Side-chain edits to a minibinder against ribosomal protein uL23

The target was the bacterial large ribosomal subunit protein uL23.

Target sequence: MNLTPYDIIIRPIITEKSSRQMENNKYTFEVNKDANKIQIKKAISEIFKVKVDSVHTIKVRSKPKRLGVHLGRSRSWKKAIVTLKPGERIEFFEGANI

Starting binder sequence: QPLASFFVDLPKKGEKYELKIFKINPPEEVDEDTIRYFLLIEYRKEGGKNIPTFIDVYFDKKDKNITIDDIIEKVKEVFKEQKEKQ

Co-folded model of the target and the binder:
Amino acid sequence: MNLTPYDIIIRPIITEKSSRQMENNKYTFEVNKDANKIQIKKAISEIFKVKVDSVHTIKVRSKPKRLGVHLGRSRSWKKAIVTLKPGERIEFFEGANI
Amino acid sequence: QPLASFFVDLPKKGEKYELKIFKINPPEEVDEDTIRYFLLIEYRKEGGKNIPTFIDVYFDKKDKNITIDDIIEKVKEVFKEQKEKQ
């Protein structure tokens, strides 16, 4: 199964915690659940044209639990914390507020 | 092999950007009335290098049959607003 870089990296995860980690050159992404560390490293390097030091993956088991009457959906996803080499950085476009 | 390619003019700054969309994620519900699309794009100022990034755009949940053209127009608006602020 050959995933393109665009199939591997789904979206950035931007929270208070992940934003603080960007100060330490760590960037958090949702990634394809079938992608391994090597594929993720290559994908980030190719998409963002940066040098990657390491990748740490975490399988997140999301237990949708809310709305009393309506049951949500159980959805697992994979998180990747990507550490870039010193001097590398990724800037995300932050014009999201309309 | 972008999904779309288009230009955004910033006349106040005398700048023109070429934008390319490479991926449009499935829509996400943000709240009861709002959906969001994350897009992987590249943008380039004339004479410059392509800069990859993610951009998000928002639609009212009541909007039906959102097309790629609708998404493109939103991307243009968001990109222009952000660049003109800076």

All structures and changes in binding described here were predicted by computation, and none was observed experimentally.

The first step put tryptophan in place of the binder's Thr53 and ranked worse than the starting design, which remained the template, the best design so far and the basis for further edits. Threonine had hydrogen-bonded to the target backbone at Glu91 and Phe93. The variant could not be placed reliably, but a bulky indole was probably a poor substitute for a small hydroxyl so near the target's main chain.

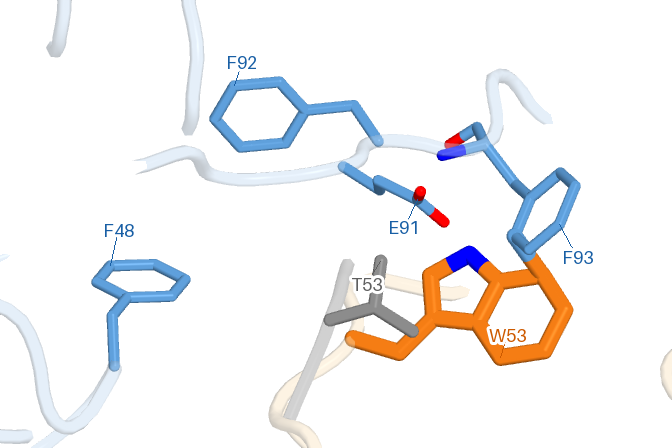
Tryptophan (orange) in place of Thr53 (gray), with target Phe48, Glu91, Phe92 and Phe93 (blue). Each close-up shows one of several predicted models, with close polar atoms joined by dashes; the description keeps to bonds found in a majority of the models.

Histidine in place of Phe79 gave a predicted loss. The phenylalanine had reached from the binder's helix to rest against target Phe93. No dependable model of the new complex emerged, though a more polar ring plausibly suited that hydrophobic neighbour less well.

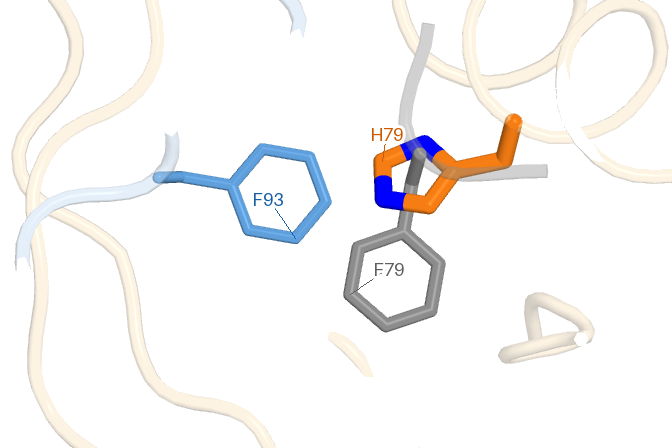
Histidine in place of Phe79, overlaid on the earlier pose beside target Phe93.

With glutamine in place of both Lys23 and Phe54, the design ranked worse, and its position on the target became uncertain. Lys23 had hydrogen-bonded to the backbone of target Tyr6, while Phe54 had nestled among target Ile9, Ile10, Arg11, Pro12, Phe48 and Phe92. Removing that ring seemed the likelier cost, but the edits were not separated.

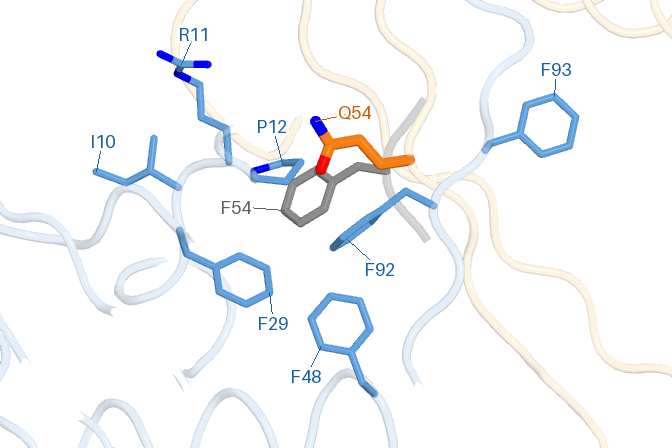
Glutamine in place of Phe54, overlaid on the earlier pose near target Pro12, Phe48 and Phe92.

Tryptophan in place of Phe54 left the ranking essentially unchanged and was not adopted. The larger ring lost target Ile9 but kept its other neighbours, and the backbone hydrogen bond to target Phe93 survived. The site apparently had room for another hydrophobic aromatic.

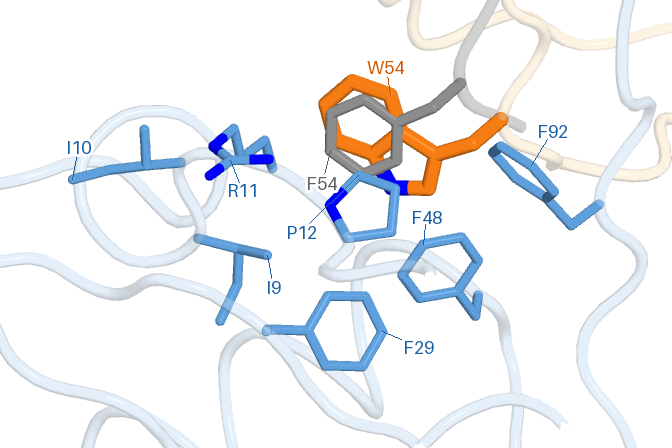
Tryptophan in place of Phe54, among target Ile9, Pro12, Phe48 and Phe92.

Arginine in place of Lys23, valine in place of Leu40 and leucine in place of Glu42 together brought a predicted loss. Lys23 and Leu40 had both lain against target Tyr6, with Leu40 also reaching target Ile47, whereas Glu42 had no consistent partner. Without a trustworthy structure, the cause remained open.

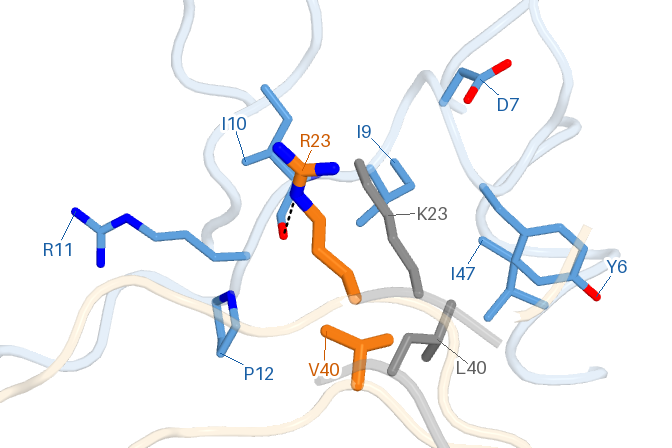
Arginine in place of Lys23 and valine in place of Leu40, near target Tyr6 and Ile47.

Threonine in place of Phe38 ranked better and entered the template. From the binder's fourth strand, phenylalanine had simply leaned on target Arg11. Threonine kept that contact and added a hydrogen bond, suggesting that a short, neutral, polar side chain fitted better beside the arginine.

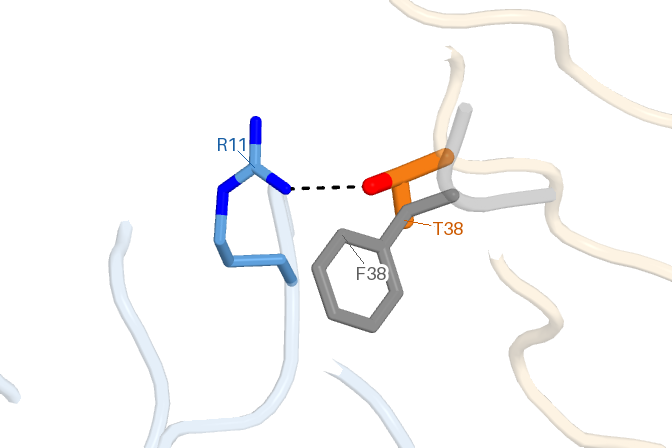
Threonine in place of Phe38, beside target Arg11.

Glutamate in place of the new Thr38 produced a large predicted loss, so threonine stayed. Glutamate did form a salt bridge with target Arg11, and the contacts offered no clear explanation. The binder's Glu28 had paired with that arginine from the start, so a second carboxylate may have crowded like charges together.

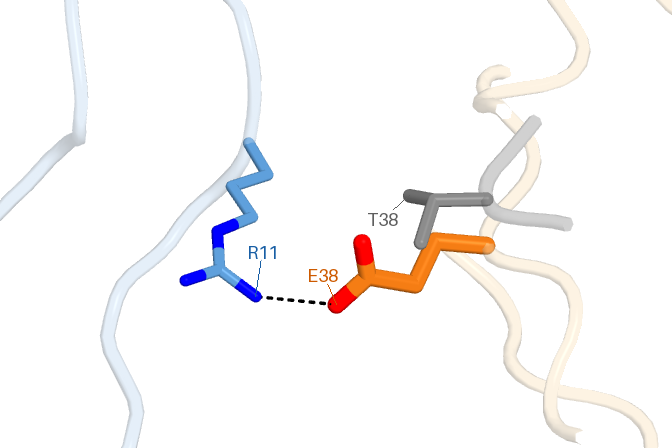
Glutamate in place of Thr38, beside target Arg11.

The next step combined methionine in place of Phe22, tyrosine in place of Leu40 and valine in place of Thr53, and it ranked far worse. In the template, Leu40 had touched target Tyr6 and Ile47, Phe22 the same tyrosine, and Thr53 target Phe93. The variant had no well-defined binding mode, and no single edit could be blamed.

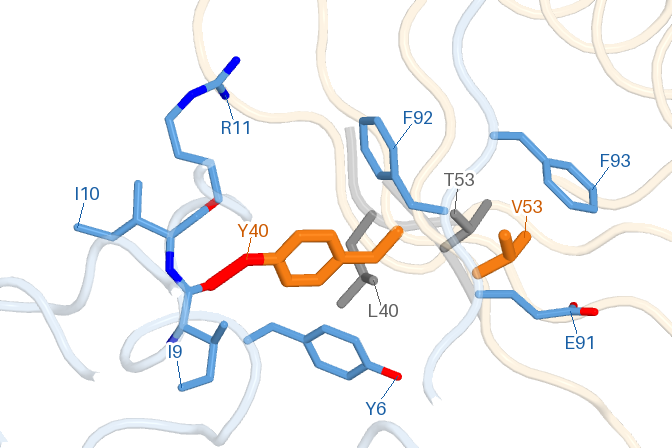
Valine in place of Thr53 and tyrosine in place of Leu40, with target Tyr6 and Phe93.

Lysine in place of Thr34, glutamine in place of Pro52 and asparagine in place of Asp56 yielded a large predicted gain, and all were carried forward. Lys34 hydrogen-bonded to the backbone of target Ile98, where threonine had made no lasting contact. Gln52 exchanged proline's contact with target Phe48 for one with Ile47 and a hydrogen bond to Tyr6.

Asp56 had bonded to the backbone of target Asn97, whereas Asn56 paired its main chain with target Phe93 and Gly95 and hydrogen-bonded to Glu94. Removing a negative charge near that glutamate may have helped the target's terminal loop settle along the binder's fifth strand, although each edit's share was unknown. The gain came despite Thr38 losing its hydrogen bond to target Arg11.

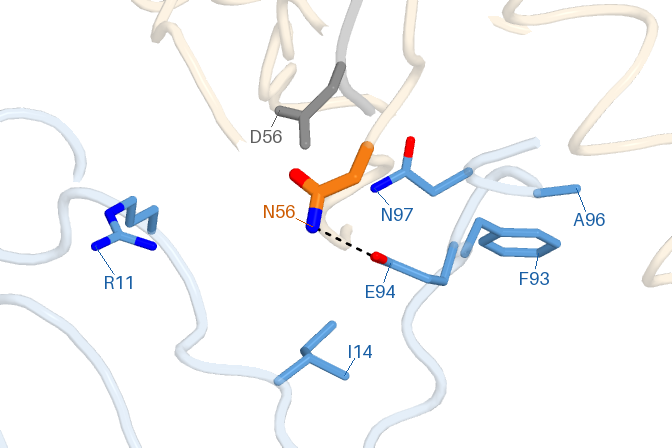
Asparagine in place of Asp56, with target Phe93, Glu94 and Asn97.

Tyrosine in place of Asn56 ranked worse than this new template. It preserved the main-chain pairing, hydrogen-bonded to target Arg11 and the Pro12 backbone, and touched Ile14, but gave up the hydrogen bond to target Glu94. That bond, or the amide's compact fit, may have been worth more than the added contacts.

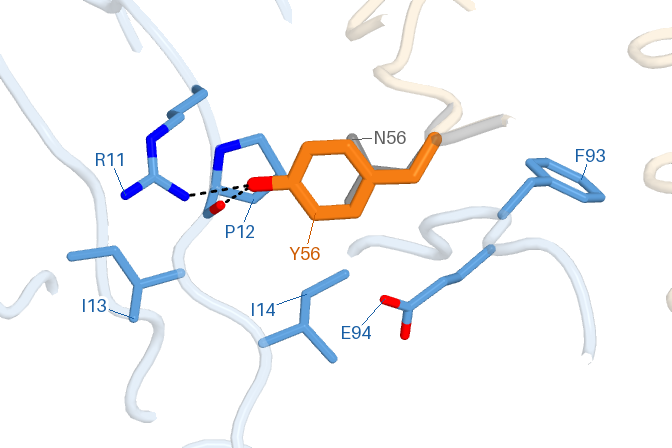
Tyrosine in place of Asn56, with target Arg11, Pro12, Ile14 and Glu94.

Leucine in place of both Phe22 and Phe59 gave a predicted gain, and the pair joined the template. Neither phenylalanine had been in steady contact with the target at this stage. Leu22 only grazed target Tyr6 and Leu59 found no regular partner, so the contacts did not account for the improvement.

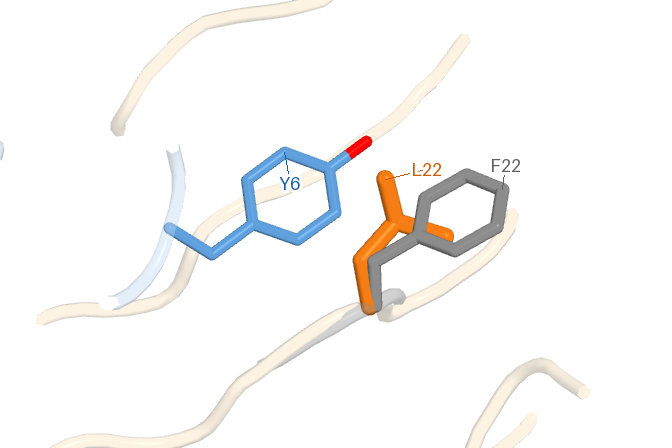
Leucine in place of Phe22, near target Tyr6.

With isoleucine in place of Thr53, the design ranked far worse. Isoleucine lay against target Glu91 and Phe93 but could not reproduce threonine's hydrogen bond to the Glu91 backbone, and the binder's Gln82 lost its bond to the backbone of target Phe92. Since threonine and isoleucine are both beta-branched, the comparison pointed to the missing hydroxyl, perhaps compounded by extra bulk.

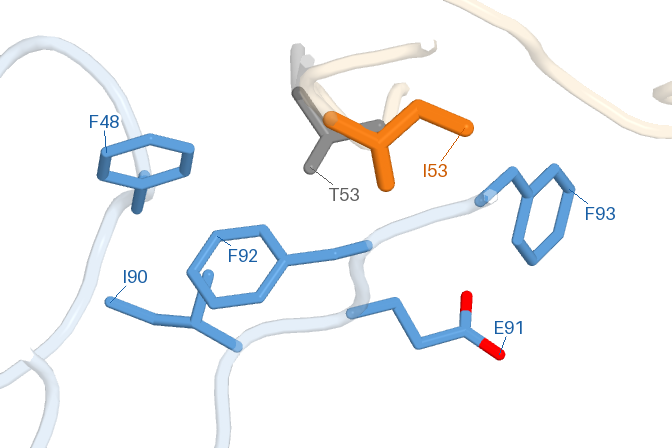
Isoleucine in place of Thr53, with target Glu91, Phe92 and Phe93.

Valine in place of Phe79 made no appreciable difference to the ranking and was not kept. It still met target Phe93, which also gained contacts with the binder's Ile41 and Val78. Set beside the histidine result, this suggested that hydrophobicity mattered more here than a ring.

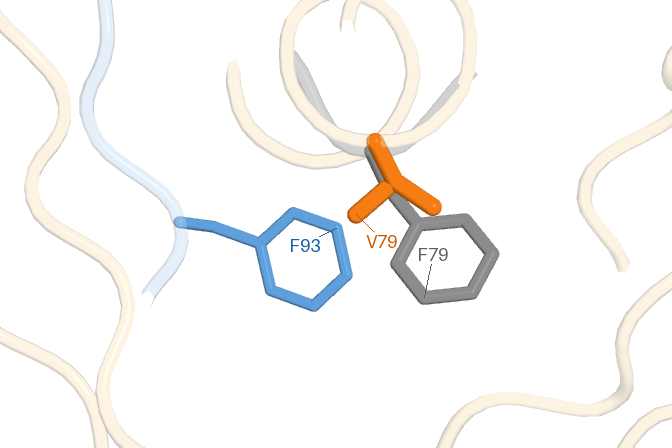
Valine in place of Phe79, beside target Phe93.

Arginine in place of Gln82, with isoleucine in place of Lys83, led to a predicted loss. On the binder's helix, Gln82 had hydrogen-bonded to target Glu91 and the backbone of Phe92 and Glu94, and Lys83 had formed a salt bridge with target Glu91. The replacements retained only contact with target Phe93, so the vanished polar network was a plausible cause.

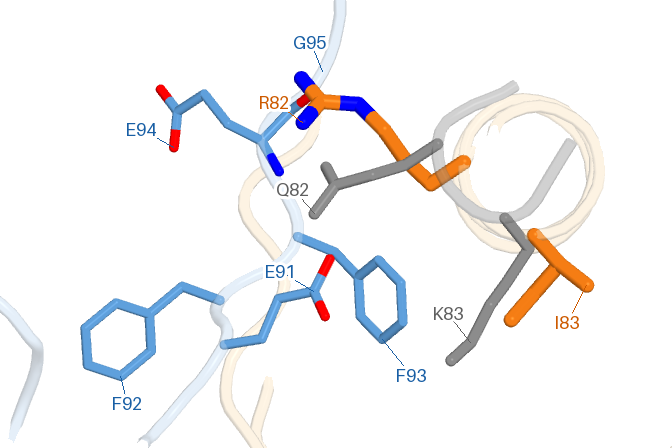
Arginine in place of Gln82 and isoleucine in place of Lys83, along target Glu91 to Gly95.

Tyrosine in place of Thr53 caused a large predicted loss and left no credible arrangement of the complex. Although tyrosine also carries a hydroxyl, its ring presumably held that group too far out to replace threonine's bond to the backbone of target Glu91.

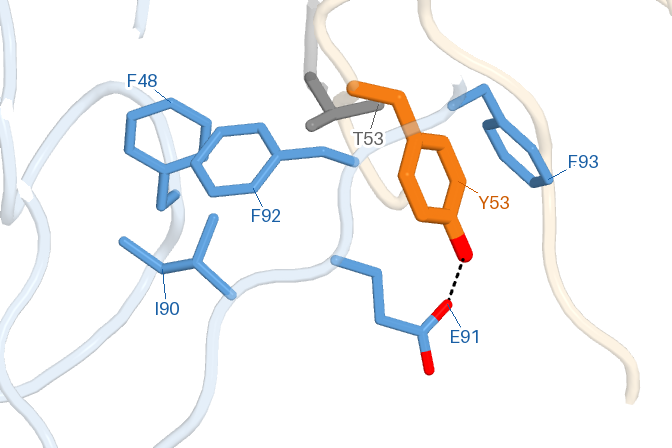
Tyrosine in place of Thr53, with target Phe48, Glu91 and Phe93.

Tyrosine in place of Gln82 ranked about level with the template, which was retained. The ring lay against target Phe93 and Glu94, and the hydrogen bond to the Glu94 backbone persisted, but glutamine's other bonds and the salt bridge from the binder's Lys83 disappeared. Added packing may have offset those losses.

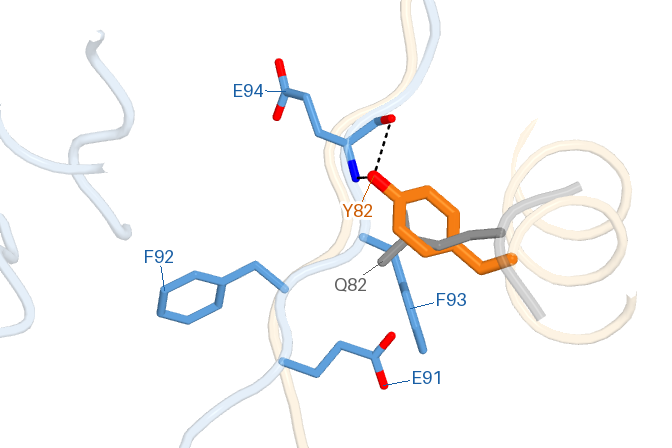
Tyrosine in place of Gln82, along target Glu91 to Glu94.

Leucine in place of Asp31 brought neither a clear predicted gain nor a loss, and aspartate stayed. A hydrogen bond from the binder's third strand to target Asn97 became a simple packing contact, implying that the bond was dispensable.

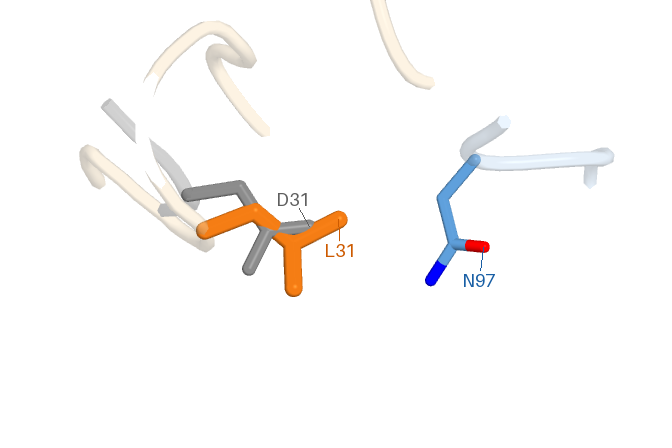
Leucine in place of Asp31, beside target Asn97.

Isoleucine in place of Leu22, tyrosine in place of Phe54 and glutamine in place of Phe79 ranked far worse. The binder shifted, and Tyr54 lacked phenylalanine's contacts with target Ile10, Arg11 and Phe92 and its backbone bond to Phe93. Gln79 hydrogen-bonded to target Glu94 instead of resting on Phe93, Ile22 no longer reliably reached target Tyr6, and Glu28 lost its salt bridge to target Arg11. Added polarity at two hydrophobic sites was a likely cause, though neither edit was tested alone.

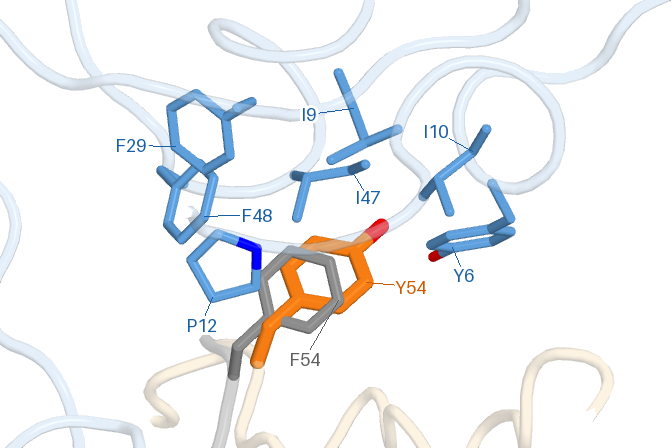
Tyrosine in place of Phe54, among target Ile9, Pro12, Ile47 and Phe48.

Asparagine in place of Glu28, arginine in place of Lys34 and tryptophan in place of Ile55 resulted in a large predicted loss. The original residues had engaged target Arg11, Ile98 and Phe93, respectively. A missing salt bridge or crowding by tryptophan could have contributed, but the modelled complex was too uncertain to say.

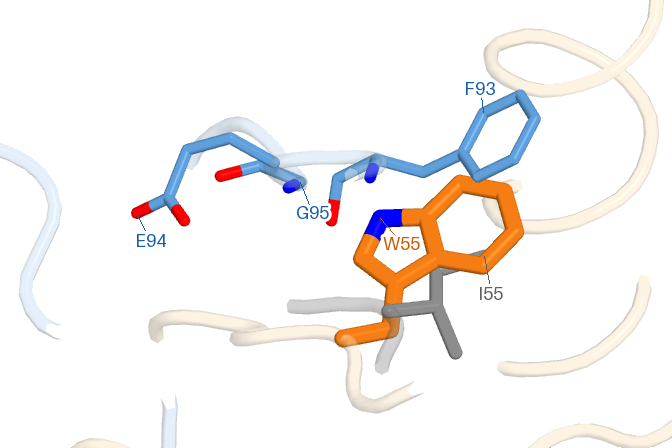
Tryptophan in place of Ile55, with target Phe93, Glu94 and Gly95.

The best design overall carried Leu22, Lys34, Thr38, Gln52, Asn56 and Leu59. It ranked far better than the start, and its interface was predicted with confidence.

Final binder sequence: QPLASFFVDLPKKGEKYELKILKINPPEEVDEDKIRYTLLIEYRKEGGKNIQTFINVYLDKKDKNITIDDIIEKVKEVFKEQKEKQ

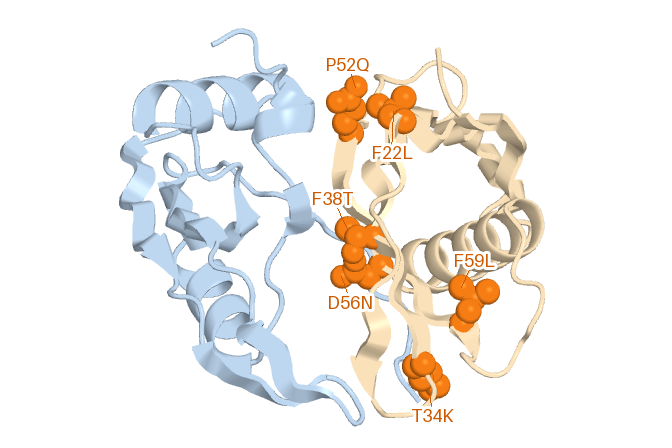
The final complex, with the target pale blue, the binder pale orange and side chains that differ from the start as orange spheres.

Taken together, the predictions favored a binder whose fifth strand paired with the target's terminal loop around Phe93. That strand did best with threonine at 53 for bonding to the target backbone, a hydrophobic aromatic at 54 for the patch around target Pro12, Phe48 and Phe92, and a compact neutral amide at 56 beside target Glu94. The binder's Tyr43, Ile55 and a hydrophobic residue at 79 surrounded target Phe93, while glutamine at 82 and lysine at 83 supplied polar contacts to the same loop, with tyrosine tolerated at 82.

Near target Arg11, the preferred arrangement was the binder's Glu28 with a small, uncharged polar residue at 38. Lys34, Gln52 and the two new leucines were supported only as parts of combined edits. The predictions argued against bulky or nonpolar replacements at 53, a polar residue at 79 and probably at 54, glutamate at 38 and tyrosine at 56, even where a replacement appeared to add a salt bridge or hydrogen bond.